The starting design is a 70-residue helical minibinder set against a bacterial PUA domain-containing protein.

Target: MMSIRLKSKRDKSVLRRHPWVFSGAISSCEGELAPGETVDVYSADGEWLAAGAFSPDSQIRARIWTWERGAVIDAGFMASVVDQAVSAREGASRLQATTAVRLVNGESDGLPGVIVDRYADTLVCQFLSAGAERWKRELVVALRERVQCSCVFERSDTDARRKEGLPPSAMPST

Starting design: QFPFYKFFATLYRKVKKSGGSMDYKIVRKVLKSNKKLLKQFYDEFDADNDEQVDKNFDTVIDEFKIYLGI

Folding the sequences together gives this model.
């Protein structure tokens, strides 16, 4: 299990449910630190605060998935957050399928580094964080199950991926 | 809400009106010239010194550009 421990007085943003943990806030790390894998975030006093995705090449060293104790970051979690993001558009925006609509807008929808745009029956995705890359397959499955579409492909911003330490686009178009 | 969203959105609007483009140098110069904003940036983005402020700032502006689609 990977974990990070915050410096004293550096947990304010996490307590306010802001999803970013900067490298300067971290006092120590434990376990095998792999890009995109889930880390537990602890206060200086050892209290569990959140679970997030580890980004070793970014100053945003962890991007938080959840502040809910006991949640497991897995395919079911990804399906649940995708469902919430899509449902918000169906209920709030009354968006018509006349032009492009953004179904997932990263941190705003609890999916740091994930952007999903719909153009008619096609979904165009961006996976811009180590966490988004790690869960990309599960996210695509969740999208295909939740949103009626004939095509899903990736057009991730190349500069954003490079700055995150990610290889060039890892998902070939179909 | 994204910290400093109002600061970045306001700066973007002003730069856009003047016909310029928003870049790291302009935004860092404006931030560093305002002691109150700089202190808030240290506190909010967990920077211990000016070097960390620069690195964290460039990272934050990259995220802001993605969020706004610019």
């Amino acid at each position: 299990m990977m974990s990070i421990r915050l410096k004293s007085k550096r947990d304010k943003s996490v307590l306010r449910r802001h999803p970013w943990v900067f490298s300067g806030a971290i006092s120590s790390c434990e376990g095998e630190l792999a890009p995109g894998e889930t880390v537990d975030v602890y206060s200086a006093d050892g209290e569990w605060l959140a679970a997030g995705a580890f980004s070793p090449d970014s100053q945003i060293r962890a991007r938080i998935w959840t502040w809910e104790r006991g949640a497991v970051i897995d395919a079911g979690f990804m399906a649940s957050v995708v469902d919430q993001a899509v449902s918000a558009r169906e209920g709030a925006s009354r968006l018509q399928a006349t032009t492009a609509v953004r179904l997932v807008n990263g941190e705003s929808d609890g999916l740091p580094g994930v952007i999903v745009d719909r153009y008619a029956d096609t979904l165009v995705c961006q996976f811009l964080s180590a966490g988004a890359e790690r869960w990309k397959r599960e996210l695509v499955v969740a999208l295909r199950e939740r949103v009626q579409c004939s095509c899903v492909f990736e057009r991730s911003d190349t500069d954003a991926r490079r700055k995150e330490g990610l290889p060039p686009s890892a998902m070939p178009s179909t | 809400q994204f910290p400093f969203y109002k600061f970045f959105a306001t700066l973007y609007r002003k730069v856009k009106k003047s016909g310029g483009s928003m870049d790291y140098k302009i935004v860092r110069k404006v931030l560093k010239s305002n002691k109150k904003l700089l202190k808030q940036f240290y506190d909010e983005f967990d920077a211990d010194n000016d070097e960390q402020v620069d690195k964290n700032f460039d990272t934050v502006i990259d995220e802001f550009k993605i969020y706004l689609g610019i």

All structures and effects on binding are computed estimates, not measurements. Binder F45 in helix 3 and V60 in helix 4 cover the target's aromatic strand residues W20 and F22. Around them, binder D46 and D48 pair with target R10, D62 with target K163, and E63 with target R63. Each variant is built on the best design so far, the incumbent, and compared with it.

Assuming the binder acquires Q52E, the complex is predicted to be more stable. The helix 4 glutamine has no steady partner, whereas glutamate forms a salt bridge with target R10, plausibly explaining the gain. Elsewhere, binder F4 settles onto target H18, P19 and W20, while binder E44 releases target S13 and R16. This variant becomes the incumbent.

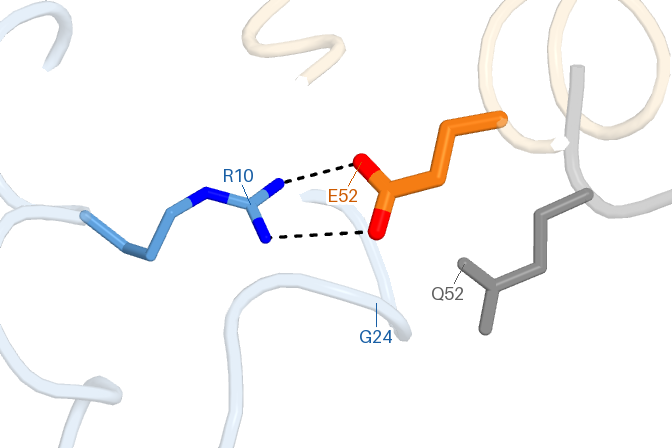
Q52E near target R10 and G24, with the old side chain gray, the new orange and target residues blue. The close-ups each come from a single predicted structure, whose polar contacts are dashed; the text goes by what most predictions agree on, which may be fewer bonds.

The prediction for F2K/E44R is probably a worse binder. Lysine in the N-terminal loop gives up the phenylalanine's packing against target E107 and S108. Arginine in helix 3 keeps a backbone hydrogen bond to target H18 and adds packing there. Extra positive charge may suit this arginine-rich site poorly, but neither edit is isolated.

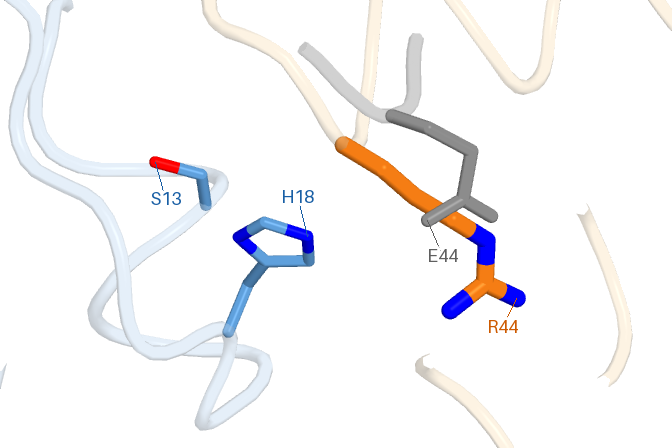
E44R near target S13 and H18.

Variant D46E is predicted to preserve affinity and is not retained. The longer loop side chain exchanges its salt bridge to target R10 for packing on that residue and hydrogen bonds to target S13, apparently an even trade.

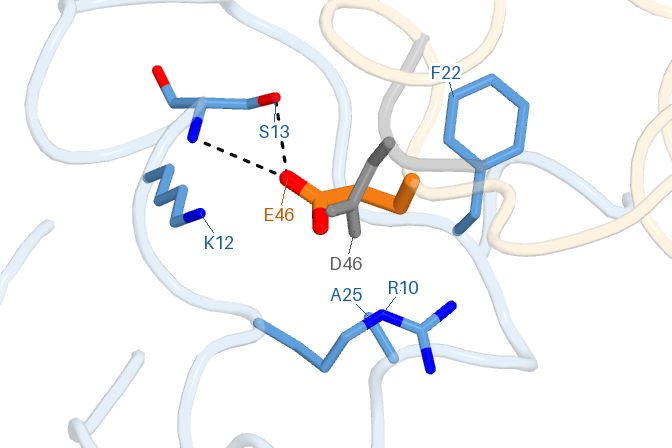
D46E near target R10, K12 and S13.

With E52Y, the complex is expected to be less stable. Tyrosine lies against target R10 but cannot replace the salt bridge, and binder D46 loses its own bridge too. Weaker charge pairing may account for the decline.

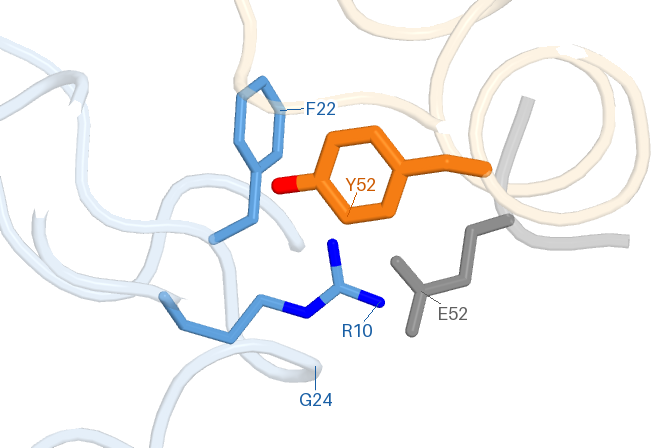
E52Y near target R10, F22 and G24.

F2H/E52W/E63Y is modelled as a probably worse binder. Histidine shifts from target E107 and S108 to P19, and tryptophan leaves target R10 for F22. Tyrosine in helix 4 hydrogen-bonds to target R63 and E164 but forms no ion pair. The new contacts seemingly cannot repay the removal of two salt-bridging acids.

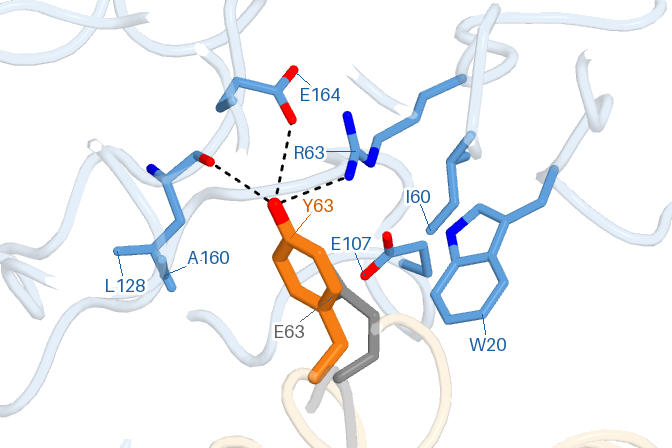
E63Y near target W20, I60, R63 and E164.

Variant F45T/I66Y is computed to be affinity-preserving, leaving the incumbent in place. The small threonine holds target F22 but loses W20. In helix 4, tyrosine leaves target L128 to rest on D157 and A160 and hydrogen-bond to D159. A loss at one site may offset a gain at the other.

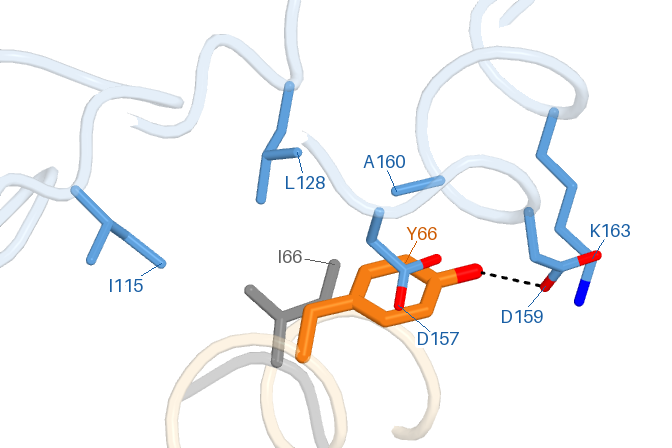
I66Y near target L128, D157, D159 and A160.

If the binder acquires F4W/E63F, the predicted complex is less stable. Despite its size, tryptophan in helix 1 loses the contacts with target H18, P19 and W20. Phenylalanine at 63 touches target W20 and R63 but cannot balance the arginine's charge. Either loss could be responsible.

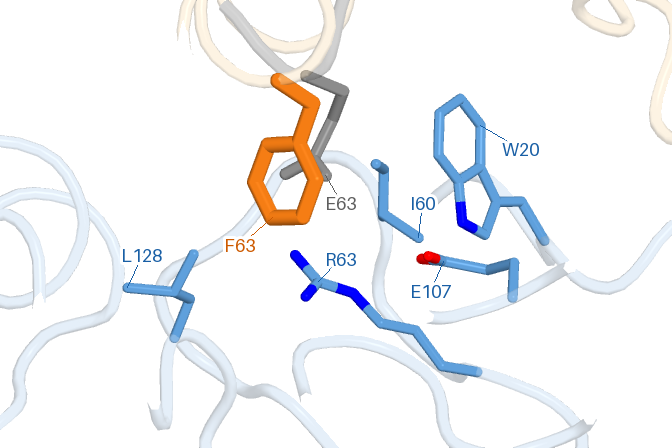
E63F near target W20, I60 and R63.

The prediction for P3H/F8L/V60L is probably weaker binding. In helix 1, histidine forfeits the proline's contacts with target H18 and P19, while position 8 has no steady target partner either way. Leucine at 60 reaches target W20 as well as F22, apparently too little to compensate, and binder D46 loses its salt bridge.

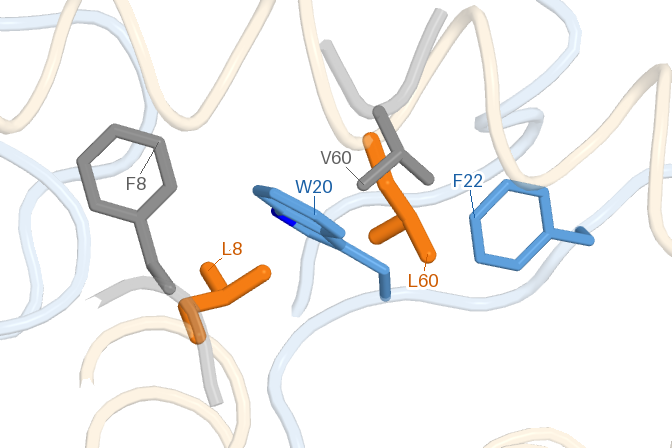
V60L and F8L with target W20 and F22.

Variant F4R/E63D/Y67G is predicted to lower affinity sharply. Arginine abandons target H18, P19 and W20 and only grazes E107 and S108. Aspartate keeps the negative charge but loses the bridge to target R63, presumably for lack of reach. Glycine removes the contact with target N105 and may also loosen helix 4.

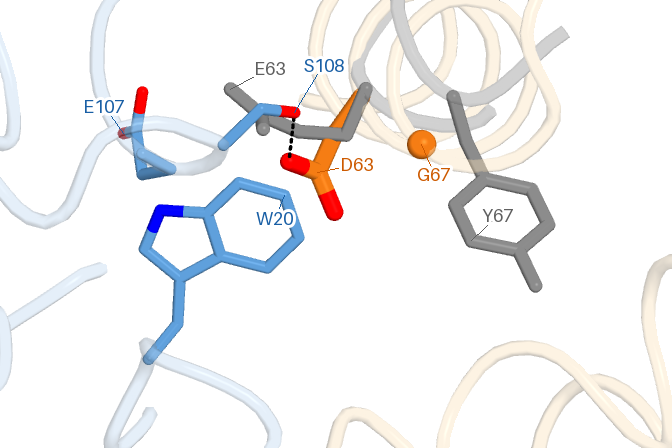
E63D and Y67G with target W20, E107 and S108, the old binder overlaid on the new pose.

Assuming the binder acquires E52N, the modelled complex is about as stable as before, and E52 stays. Asparagine gives up the bridge to target R10, but binder D46 gains hydrogen bonds to the backbone of target K12 and S13, and binder F8 meets target W20. These may compensate, so the charge at 52 appears replaceable.

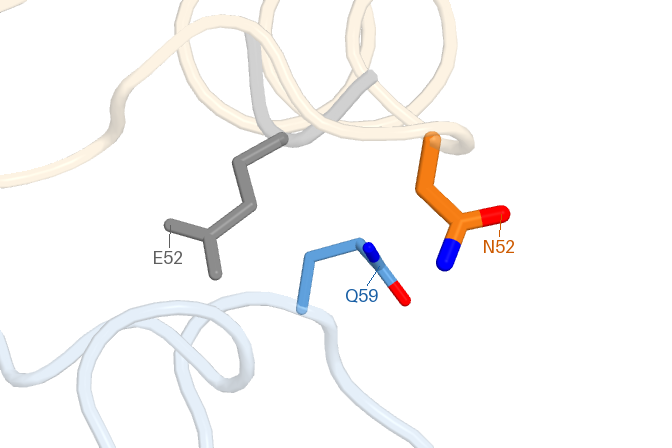
E52N near target Q59, the old binder overlaid on the new pose.

F4L/F45L is computed to be a probably neutral change and is not carried forward. Leucine at 4 keeps target H18 and W20, and leucine at 45 keeps target F22. Smaller hydrophobic side chains seem adequate here despite covering less surface.

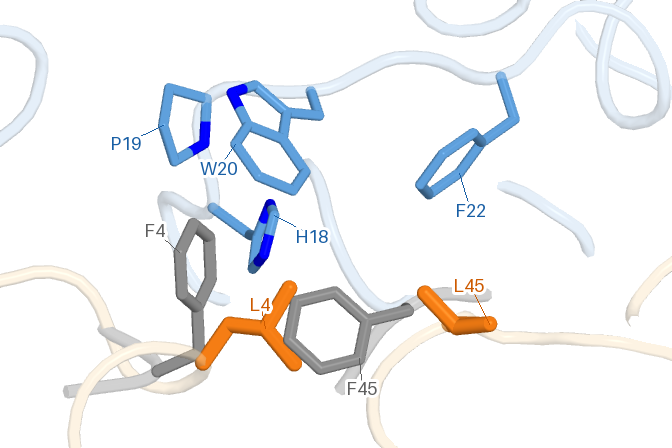
F4L and F45L with target H18, P19, W20 and F22.

Variant F2L/D62I is predicted to enhance affinity greatly and becomes the incumbent. Leucine retains target E107 and S108 and adds P19. In helix 4, isoleucine replaces the salt bridge to target K163 with packing on A160 and K163. An exposed ion pair may be worth less than covering alanine and the lysine's hydrocarbon stem, although the two edits cannot be credited separately.

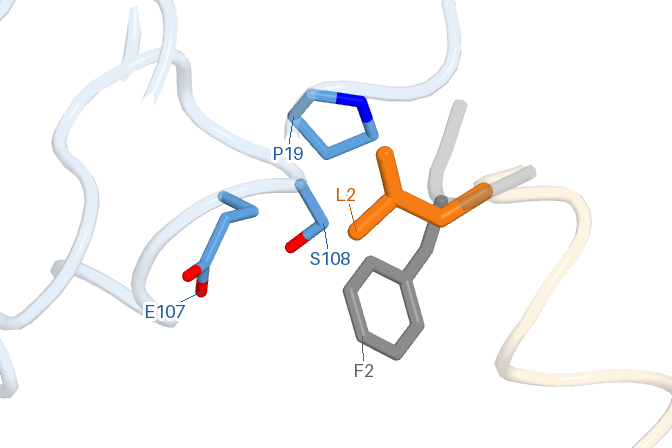
F2L near target P19, E107 and S108.

With F8L/D46N/D48H, the complex is expected to be far less stable. Position 8 loses only a glancing contact with target W20. Both new loop residues hydrogen-bond to target R10, but both salt bridges vanish. Since earlier variants tolerate losing the D46 bridge, removing both acids together is a likely cause.

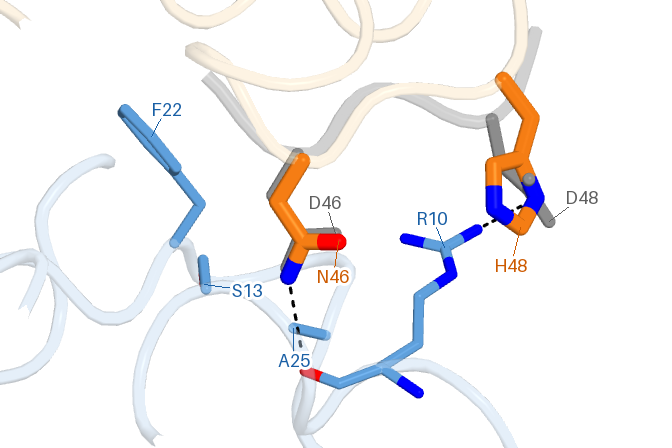
D46N and D48H near target R10, S13 and A25.

The prediction for T59F is probably a neutral change, so the incumbent stands. Threonine in helix 4 touches target I60, and phenylalanine extends this to S58, Q59 and K163. The contacts do not explain why the broader coverage brings no gain.

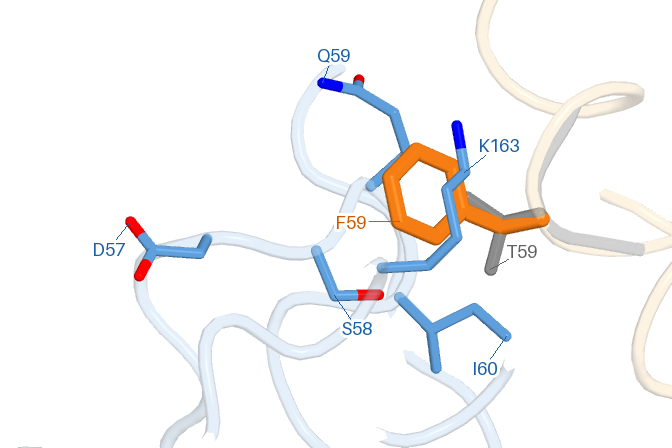
T59F near target S58, Q59, I60 and K163.

Variant F4I/Y42K/T59F is modelled as affinity-enhancing, and all three edits are kept. Isoleucine holds target H18, P19 and W20 but releases E107, while F59 spreads over target D57 through I60 and K163. Position 42 in helix 3 has no steady target contact before or after. Because T59F alone is neutral, the gain seems to need at least one companion edit, for reasons the contacts leave unclear.

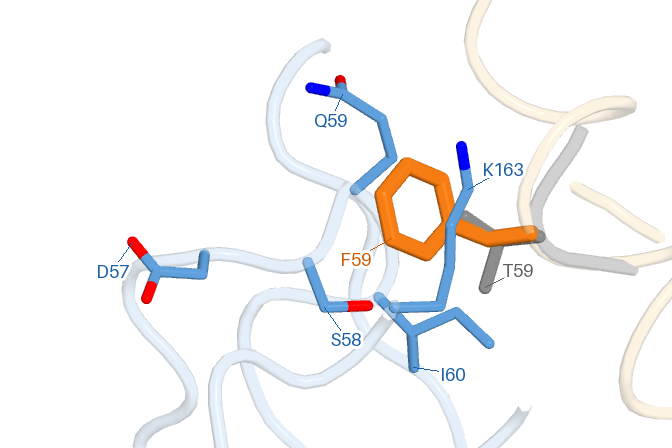
T59F near target D57, S58, Q59, I60 and K163.

Assuming the binder acquires F45I/K55A/N56Q, the predicted complex is far less stable. Isoleucine loses target W20. In helix 4, alanine scarcely reaches target Q59, on which the lysine rested, while glutamine stays on target F22. Binder E44 also loses its hydrogen bonds to target H18. Other replacements of F45 lose W20 in neutral variants, so that loss alone is an unconvincing explanation.

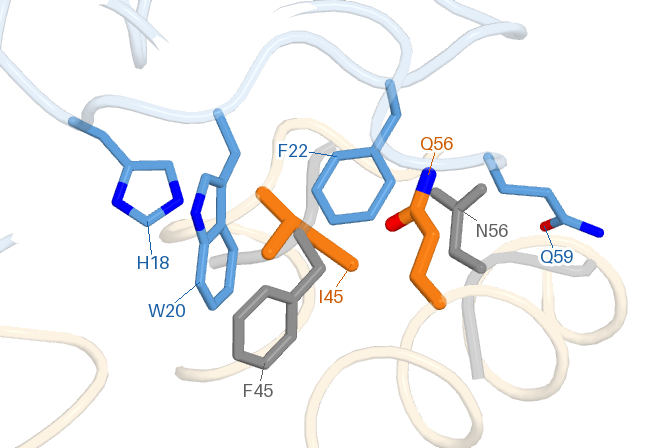
F45I and N56Q with target H18, W20, F22 and Q59.

The best design overall carries F2L/F4I/Y42K/Q52E/T59F/D62I and is predicted to bind far better than the start, with a confidently modelled interface.

Final design: QLPIYKFFATLYRKVKKSGGSMDYKIVRKVLKSNKKLLKQFKDEFDADNDEEVDKNFDFVIIEFKIYLGI

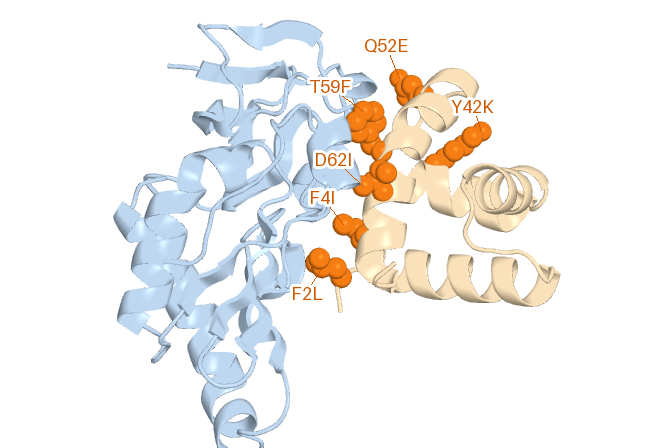
The final complex, with the target pale blue, the binder pale orange and side chains that differ from the start as orange spheres.

The predictions favor a hydrophobic center flanked by acids facing the target's arginines. Binder positions 4, 45 and 60 cover target H18, P19, W20 and F22. Phenylalanine, leucine or isoleucine appears suitable at 4, and position 45 tolerates smaller residues in some combinations. Nonpolar L2, F59 and I62 feature in the improved combinations, with the latter two both meeting target K163. The preferred acids are at 46 and 48 for target R10, supported by a helpful but replaceable E52, and a glutamate at 63 for target R63.

The predictions disfavor neutralizing both loop acids, aromatics at 52, aromatics or aspartate at 63, tryptophan or arginine at 4, lysine or histidine at 2, and the combined F45I/K55A/N56Q. Most of these warnings come from grouped edits, so they are less certain for any single position.